# Editing a nanobody against a DUF1905 domain-containing protein

The target is a DUF1905 domain-containing protein from Actinomycetes.

Target sequence: MPTFTAEIHRFPGPGGWHYVPVPPETADHFAPGMTRVAARIGATHWATSLLPKGDGTRFLALKAAVRKSEGLHEGDVVTVELEPGHRGG

Starting nanobody, numbered sequentially along its chain: EVQLVESGGGLVQPGGSLRLSCAASGGTISTDVVGWFRQAPGKEREFVAAIIIPVGGTAYADSVKGRFTISADNSKNTAYLQMNSLKPEDTAVYYCAKIDPDSDYDWGQGTLVTVSS

A model of the two together, with the target as the first chain:
Amino acid sequence: MPTFTAEIHRFPGPGGWHYVPVPPETADHFAPGMTRVAARIGATHWATSLLPKGDGTRFLALKAAVRKSEGLHEGDVVTVELEPGHRGG
Amino acid sequence: EVQLVESGGGLVQPGGSLRLSCAASGGTISTDVVGWFRQAPGKEREFVAAIIIPVGGTAYADSVKGRFTISADNSKNTAYLQMNSLKPEDTAVYYCAKIDPDSDYDWGQGTLVTVSS
Repeated sequence: MPTFTAEIHRFPGPGGWHYVPVPPETADHFAPGMTRVAARIGATHWATSLLPKGDGTRFLALKAAVRKSEGLHEGDVVTVELEPGHRGG
Repeated sequence: EVQLVESGGGLVQPGGSLRLSCAASGGTISTDVVGWFRQAPGKEREFVAAIIIPVGGTAYADSVKGRFTISADNSKNTAYLQMNSLKPEDTAVYYCAKIDPDSDYDWGQGTLVTVSS
């Protein structure tokens, strides 16, 4: 079960998402491109997708509900656990 | 709630080109990720391409790299998939999806692309 640590960033501009970059060694456990995963930070689990960032890497968006539940802000360092979301289906 | 409508599908010979459109209404796509997926008969829906519209970052499935190009026009609230050098294995129903970190995917109804001689 892949786990990684990353700093929370935010895309610039109105409506910019909070996200964490996913290290290539972790991302390579999952199908390329935009692919569904199950994610966990602390006690919070949610379904989401690995998303292409445009520089050859992928990232994971941190939606507002997750950030509120775990008290997360831009610049925080978090540990994230990923599982396949649709690999068995 | 955003509604997505795909268009531009049709019958085309191998080696041909098509441009698919994904027009959004009821909301803007300018801050979102739009992805294209396809589903051939009897197969699971698979990823084709995505664009992170605020920053212009793109990604493609290996099977379409170099042949397909995703883009967006914020003034028309529309994303596009330019498909060149089409092959019979590209035959599928193509769906666009809007991804919002605070909601589920918003899917279009699909547009059929048939590549056949």

Nobody has measured binding here; every structure and outcome we discuss is a computed prediction.

## Step 1: D102S

We begin in the binder's CDR3. With D102S in place, the binder is predicted to roughly match its parent, the best design so far. The aspartate rests against target K63, while the smaller, neutral serine only grazes it. That contact seems to contribute little at this stage, and we keep the starting design.

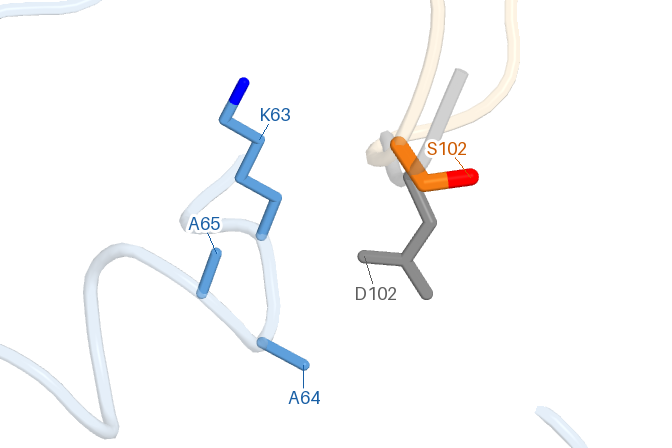
D102S, with the old side chain in gray, the new one in orange, and target K63, A64 and A65 in blue. Throughout, dashed lines are the polar contacts of just the one model drawn; the text counts only contacts that most of the models share.

## Step 2: G57W

The G57W variant, edited in CDR2, is predicted to bind the target better. Glycine makes no lasting contact, whereas tryptophan lies against target F11 and K53. Its broad ring suits both an aromatic neighbor and the hydrocarbon stem of a lysine, which may explain the gain. Binder I52 also reaches target F11, and the backbone of binder T31 hydrogen-bonds to target W17. We carry G57W forward.

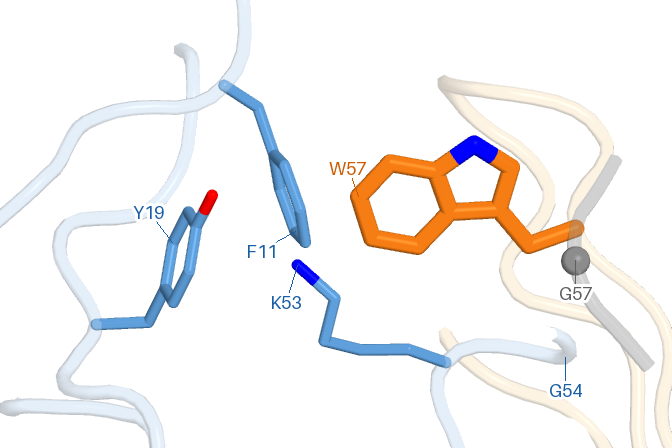
G57W beside target F11, Y19, K53 and G54.

## Step 3: I99V

With I99V in CDR3, we expect the binder to hold the target much as before. Isoleucine sits against target W17; valine, one carbon smaller, merely brushes target W17, M34, S49 and L51. Looser packing here appears tolerable but brings no benefit, so the parent stays.

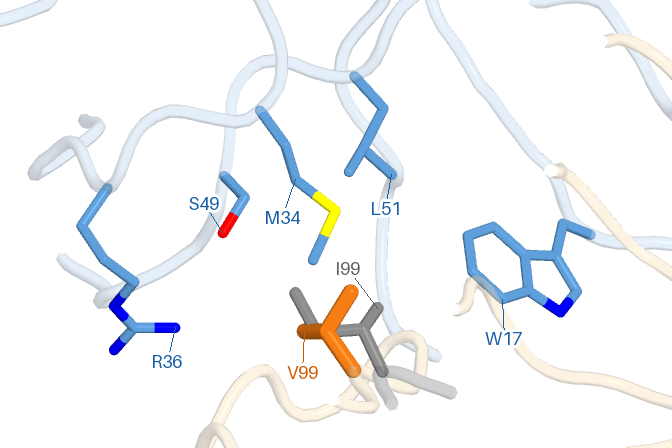
I99V among target W17, M34, R36, S49 and L51.

## Step 4: I52M

Carrying I52M in CDR2, the binder is essentially unchanged in predicted binding. The flexible methionine preserves the contacts with target F11 and F59 and extends to target W17. Either hydrophobic side chain seems to suit this aromatic patch, and the extra reach earns nothing evident. We keep isoleucine.

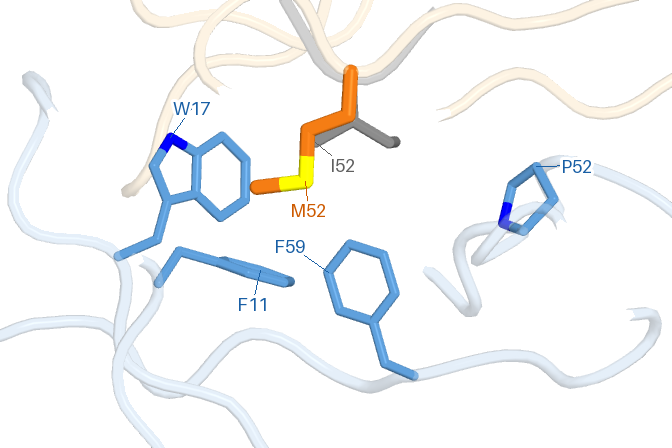
I52M with target F11, W17, P52 and F59.

## Step 5: D32T and Y105K

We check D32T in CDR1 with Y105K in CDR3, and in silico the pair looks like a downgrade. Binder position 32 only skims target W17 either way. Binder Y105, however, lies against target M34 and S49 and hydrogen-bonds to the serine. Lysine gives this up and puts a positive charge beside target R36, while binder A50 loses target P52.

Lost packing and charge repulsion are plausible causes, though we cannot separate the edits. Neither is kept.

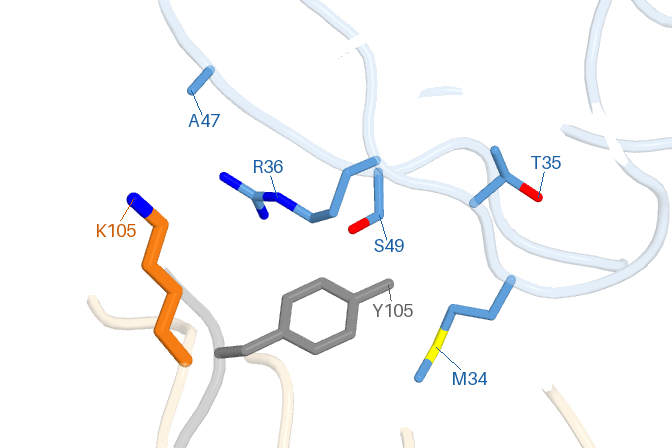
Y105K near target M34, R36, A47 and S49.

## Step 6: G35L and P101L

Next come G35L in CDR1 and P101L in CDR3, and the prediction is a far worse binder. In the parent, binder G35 is just within reach of target M34, and binder P101 leans on target W17. The variant cannot be placed reliably on the target, so we have no new contacts to read. Either leucine might crowd its surroundings, but that is conjecture. We discard both.

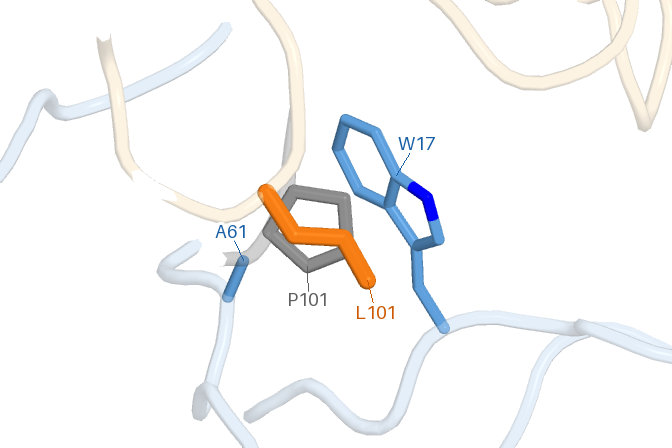
The site of P101L, with target W17 and A61.

## Step 7: A50I and S103D

With A50I in CDR2 and S103D in CDR3, the binder is predicted to outperform the parent. At binder position 50, isoleucine keeps target P52 and trades target M34 for L51. At position 103, where serine has no regular partner, aspartate forms a salt bridge with target R36.

The neighbors adjust too. Binder P101 gains target A61 and K63, and binder F47 exchanges target G33 for P52. Binder T31 loses its hydrogen bond, and binder V33 leaves target L51. Fuller hydrophobic packing and charge pairing could both help, and the edits go forward together.

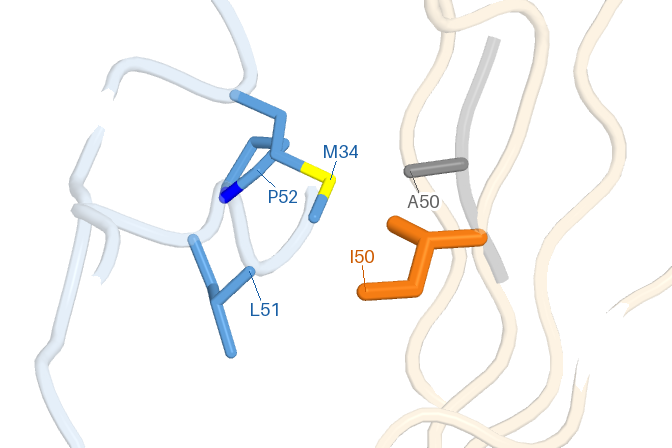
A50I beside target M34, L51 and P52.

## Step 8: W57F and Y105F

The variant with W57F in CDR2 and Y105F in CDR3 is predicted to bind far worse. Binder W57 spans target F11, Y19 and K53, but phenylalanine retains only the lysine. Binder F105 still meets target M34, though it lacks tyrosine's hydroxyl for hydrogen bonding, and binder P101 slips off target A61. Both edits look conservative, yet either could contribute to this large loss. The parent stands.

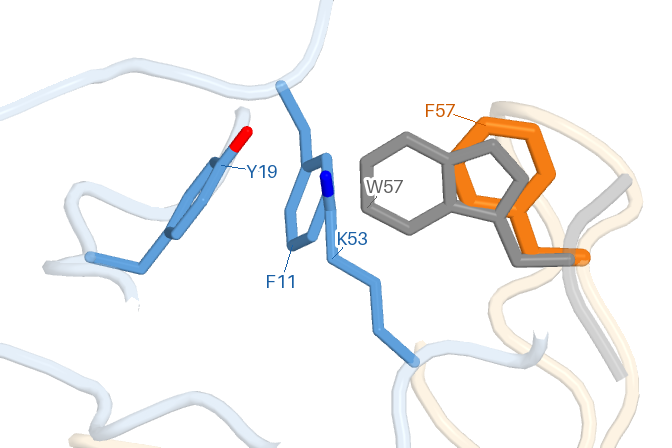
W57F with target F11, Y19 and K53.

## Step 9: T31I and W57Q

With T31I in CDR1 and W57Q in CDR2, we expect the binder to bind far less avidly. Binder position 31 loses its faint touch on target P14. Glutamine only grazes target F11 and K53, where tryptophan lies against both and against target Y19. Binder Y105 gains a hydrogen bond to target S49, evidently not enough. Giving up the ring's contacts with no local replacement may be the cost, although T31I could share the blame. We keep neither.

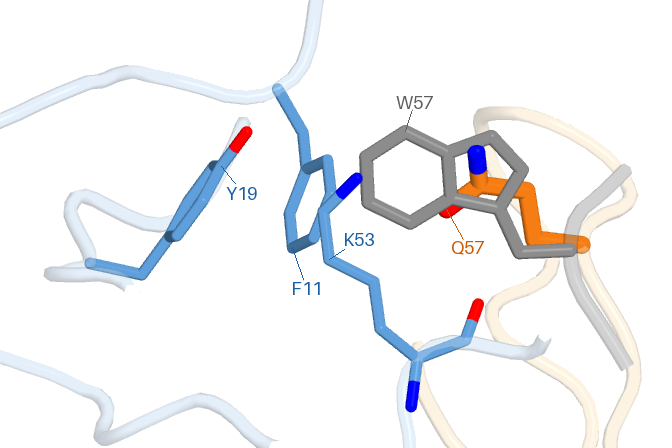
W57Q alongside target F11, Y19 and K53.

## Step 10: D100S and D102E

Carrying D100S and D102E, both in CDR3, the binder is about level with the parent in computed binding. Binder position 100 hardly meets target W17 in either form. The longer glutamate stays on target K63 and hydrogen-bonds to the backbone of target A64. Binder F47 regains target G33, but binder P101 loses target A61 and K63. These shifts may cancel, and we stay with the parent.

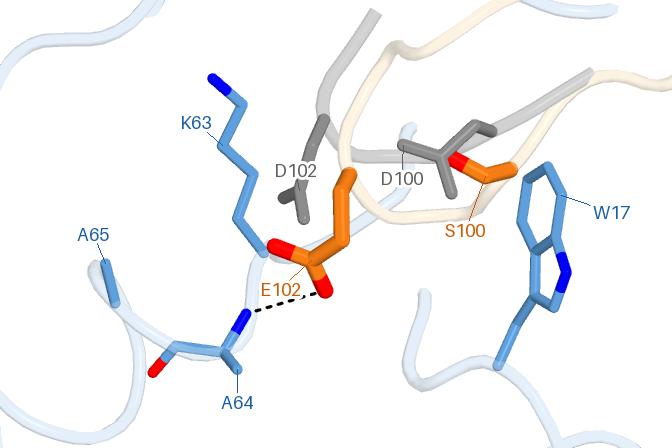
D102E and D100S with target W17, K63, A64 and A65.

## Step 11: T31V and A59K

We check T31V in CDR1 with A59K in CDR2, and in silico this looks like a severe downgrade. In the parent, binder T31 brushes target P14 and binder A59 nestles against target P52. No trustworthy arrangement emerges for the variant, so its contacts cannot tell us why. A long, charged lysine may fit poorly where alanine sits, or threonine's hydroxyl may matter. Both edits are dropped.

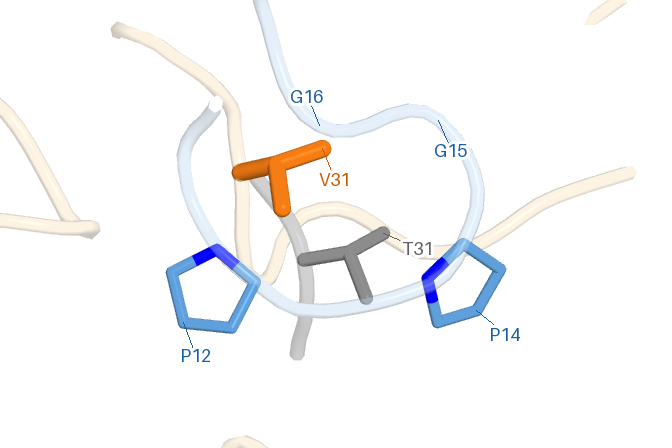
The site of T31V, with target P12, P14, G15 and G16.

## Step 12: W57D

Now W57D alone, in CDR2: the prediction is a roughly neutral change. Aspartate surrenders the packing against target F11, Y19 and K53 but hydrogen-bonds to the backbone of target G54. Binder T58 adds a backbone-to-backbone bond with that same glycine. Polar bonds apparently make up for the lost ring, so this position has more than one way to engage the target. With no improvement, we keep tryptophan.

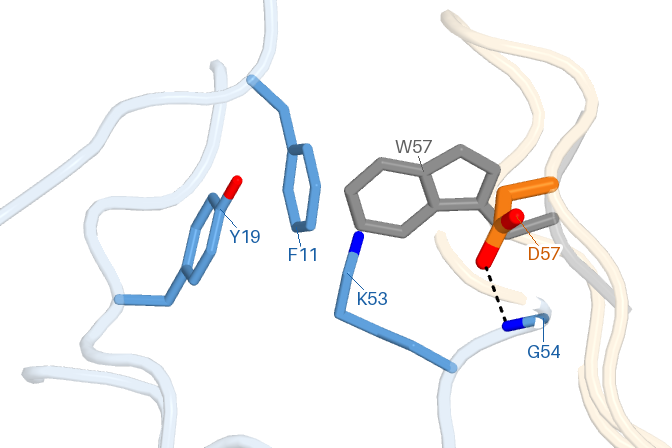
W57D near target F11, Y19, K53 and G54.

## Step 13: V55F

With V55F in CDR2, the binder is predicted to underperform the parent. Phenylalanine keeps valine's contacts with target F11 and P12 and adds target Y19, and binder V33 now reaches target F11. But binder W57 loses target F11, and binder I50 loses target L51. The larger ring seems to gain its place at its neighbors' expense, so valine stays.

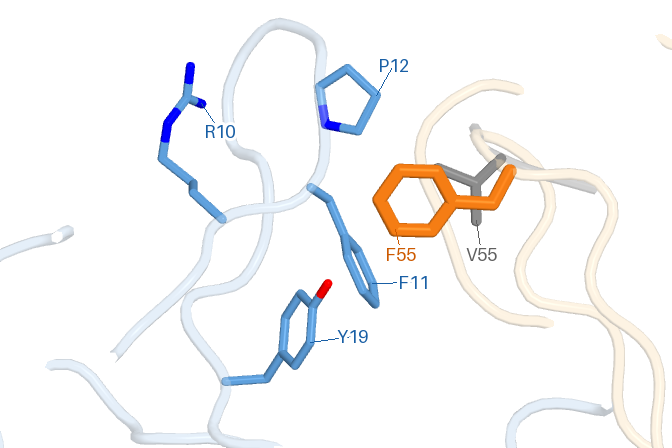
V55F among target R10, F11, P12 and Y19.

## Step 14: P101A and D104N

The variant with P101A and D104N, both in CDR3, is predicted to bind better. Alanine holds target W17 while releasing target A61 and K63. Binder position 104 has no stable contact before or after. Over in CDR1, binder D32 and the backbone of T31 now hydrogen-bond to target W17. Binder F47 recovers target G33, while binder I50 and I99 lose target L51 and W17, respectively.

Removing a rigid proline may let the loops settle differently, and removing a negative charge may also matter. We cannot credit either alone, and both go forward.

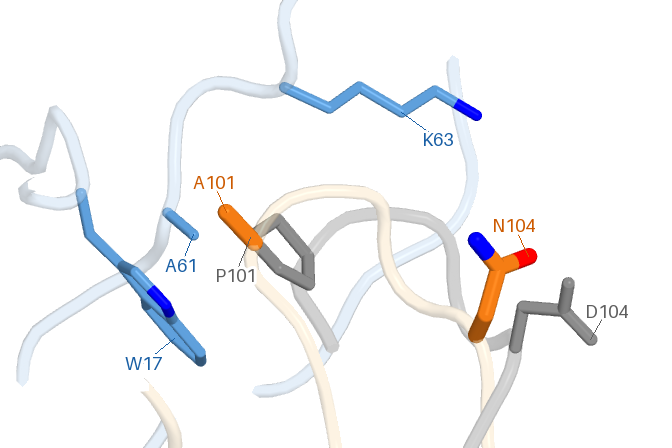
P101A and D104N with target W17, A61 and K63.

## Step 15: D32S and I99L

With D32S in CDR1 and I99L in CDR3, we expect a weaker grip on the target. Serine loses aspartate's hydrogen bond to target W17. Leucine touches target W17 and L51 as well as M34, isoleucine's partner, yet binder D102 comes away from target K63 and A64. The added packing apparently fails to repay the lost polar contacts, whichever edit is responsible. We retain the parent.

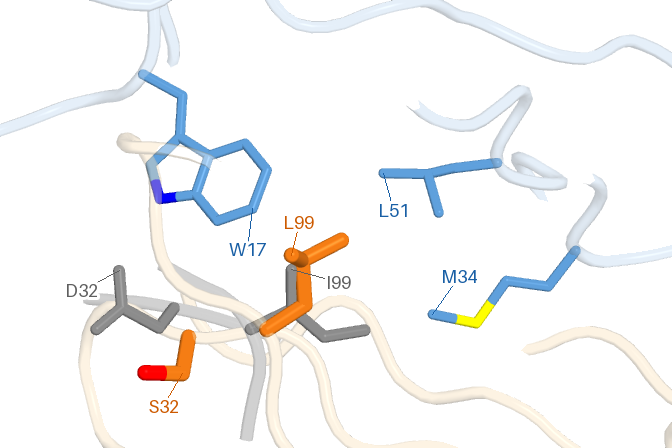
I99L and D32S beside target W17, M34 and L51.

## Step 16: I50A and I53V

Carrying I50A and I53V, both in CDR2, the binder is impaired in predicted binding. Alanine still touches target P52 and picks up target M34, while binder position 53 has no persistent contact either way. Binder T31 and V33 gain some packing, but binder D32 loses its hydrogen bond to target W17, and binder W57 leaves target F59. Trimming these side chains may shift how the loops sit. Neither edit is kept.

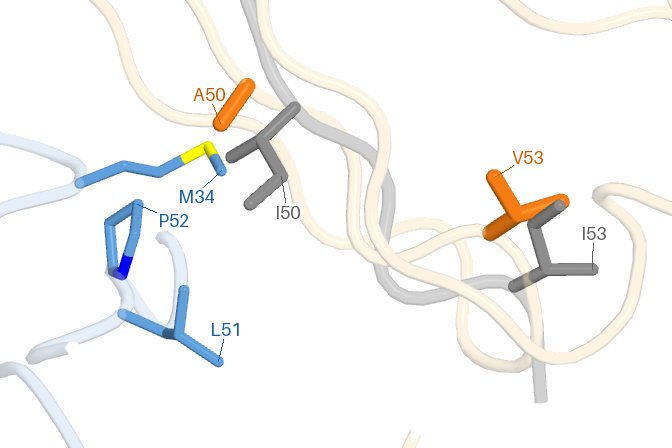
I50A and I53V with target M34, L51 and P52.

## The design with A50I, G57W, P101A, S103D and D104N

The best design overall comes from step 14. It is predicted to bind far better than the starting nanobody, with a confidently modelled interface.

Final sequence: EVQLVESGGGLVQPGGSLRLSCAASGGTISTDVVGWFRQAPGKEREFVAIIIIPVGWTAYADSVKGRFTISADNSKNTAYLQMNSLKPEDTAVYYCAKIDADDNYDWGQGTLVTVSS

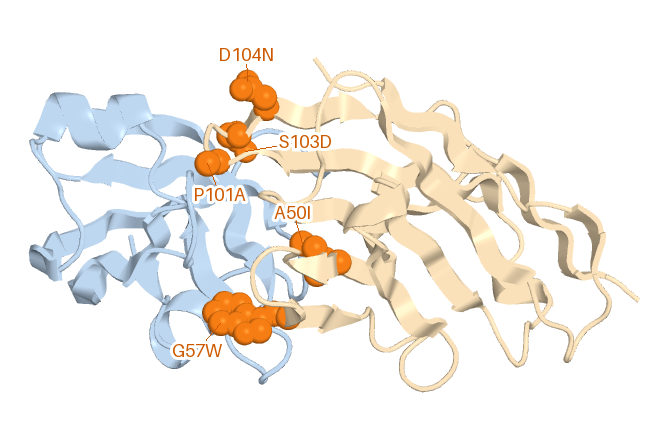
The whole final complex, with the target in pale blue, the binder in pale orange, and side chains that differ from the start as orange spheres.

So what does this target want? The predictions favor a hydrophobic CDR2, with binder I52, P54, V55 and W57 around target F11, and binder I50 and a small A59 against target P52. Methionine serves about equally at binder position 52, as does a hydrogen-bonding aspartate at 57. The binder's framework F37 and F47 join its I99 and Y105 around target M34.

They also favor well-placed polar partners. Target W17 takes hydrogen bonds from binder D32 and the T31 backbone, with binder V33 and A101 alongside. Target R36 pairs with an acidic binder D103, binder Y105 hydrogen-bonds to target R36 and S49, and binder D102 meets target K63 and A64.

The clearest thing to avoid is a bulky ring at binder position 55. On the evidence of paired edits only, the predictions also disfavor lysine at 59 or 105, leucines at 35 and 101, and phenylalanine or glutamine at 57. Above all, they favor edits that suit the whole interface, since a side chain can touch more of the target while its neighbors lose their hold.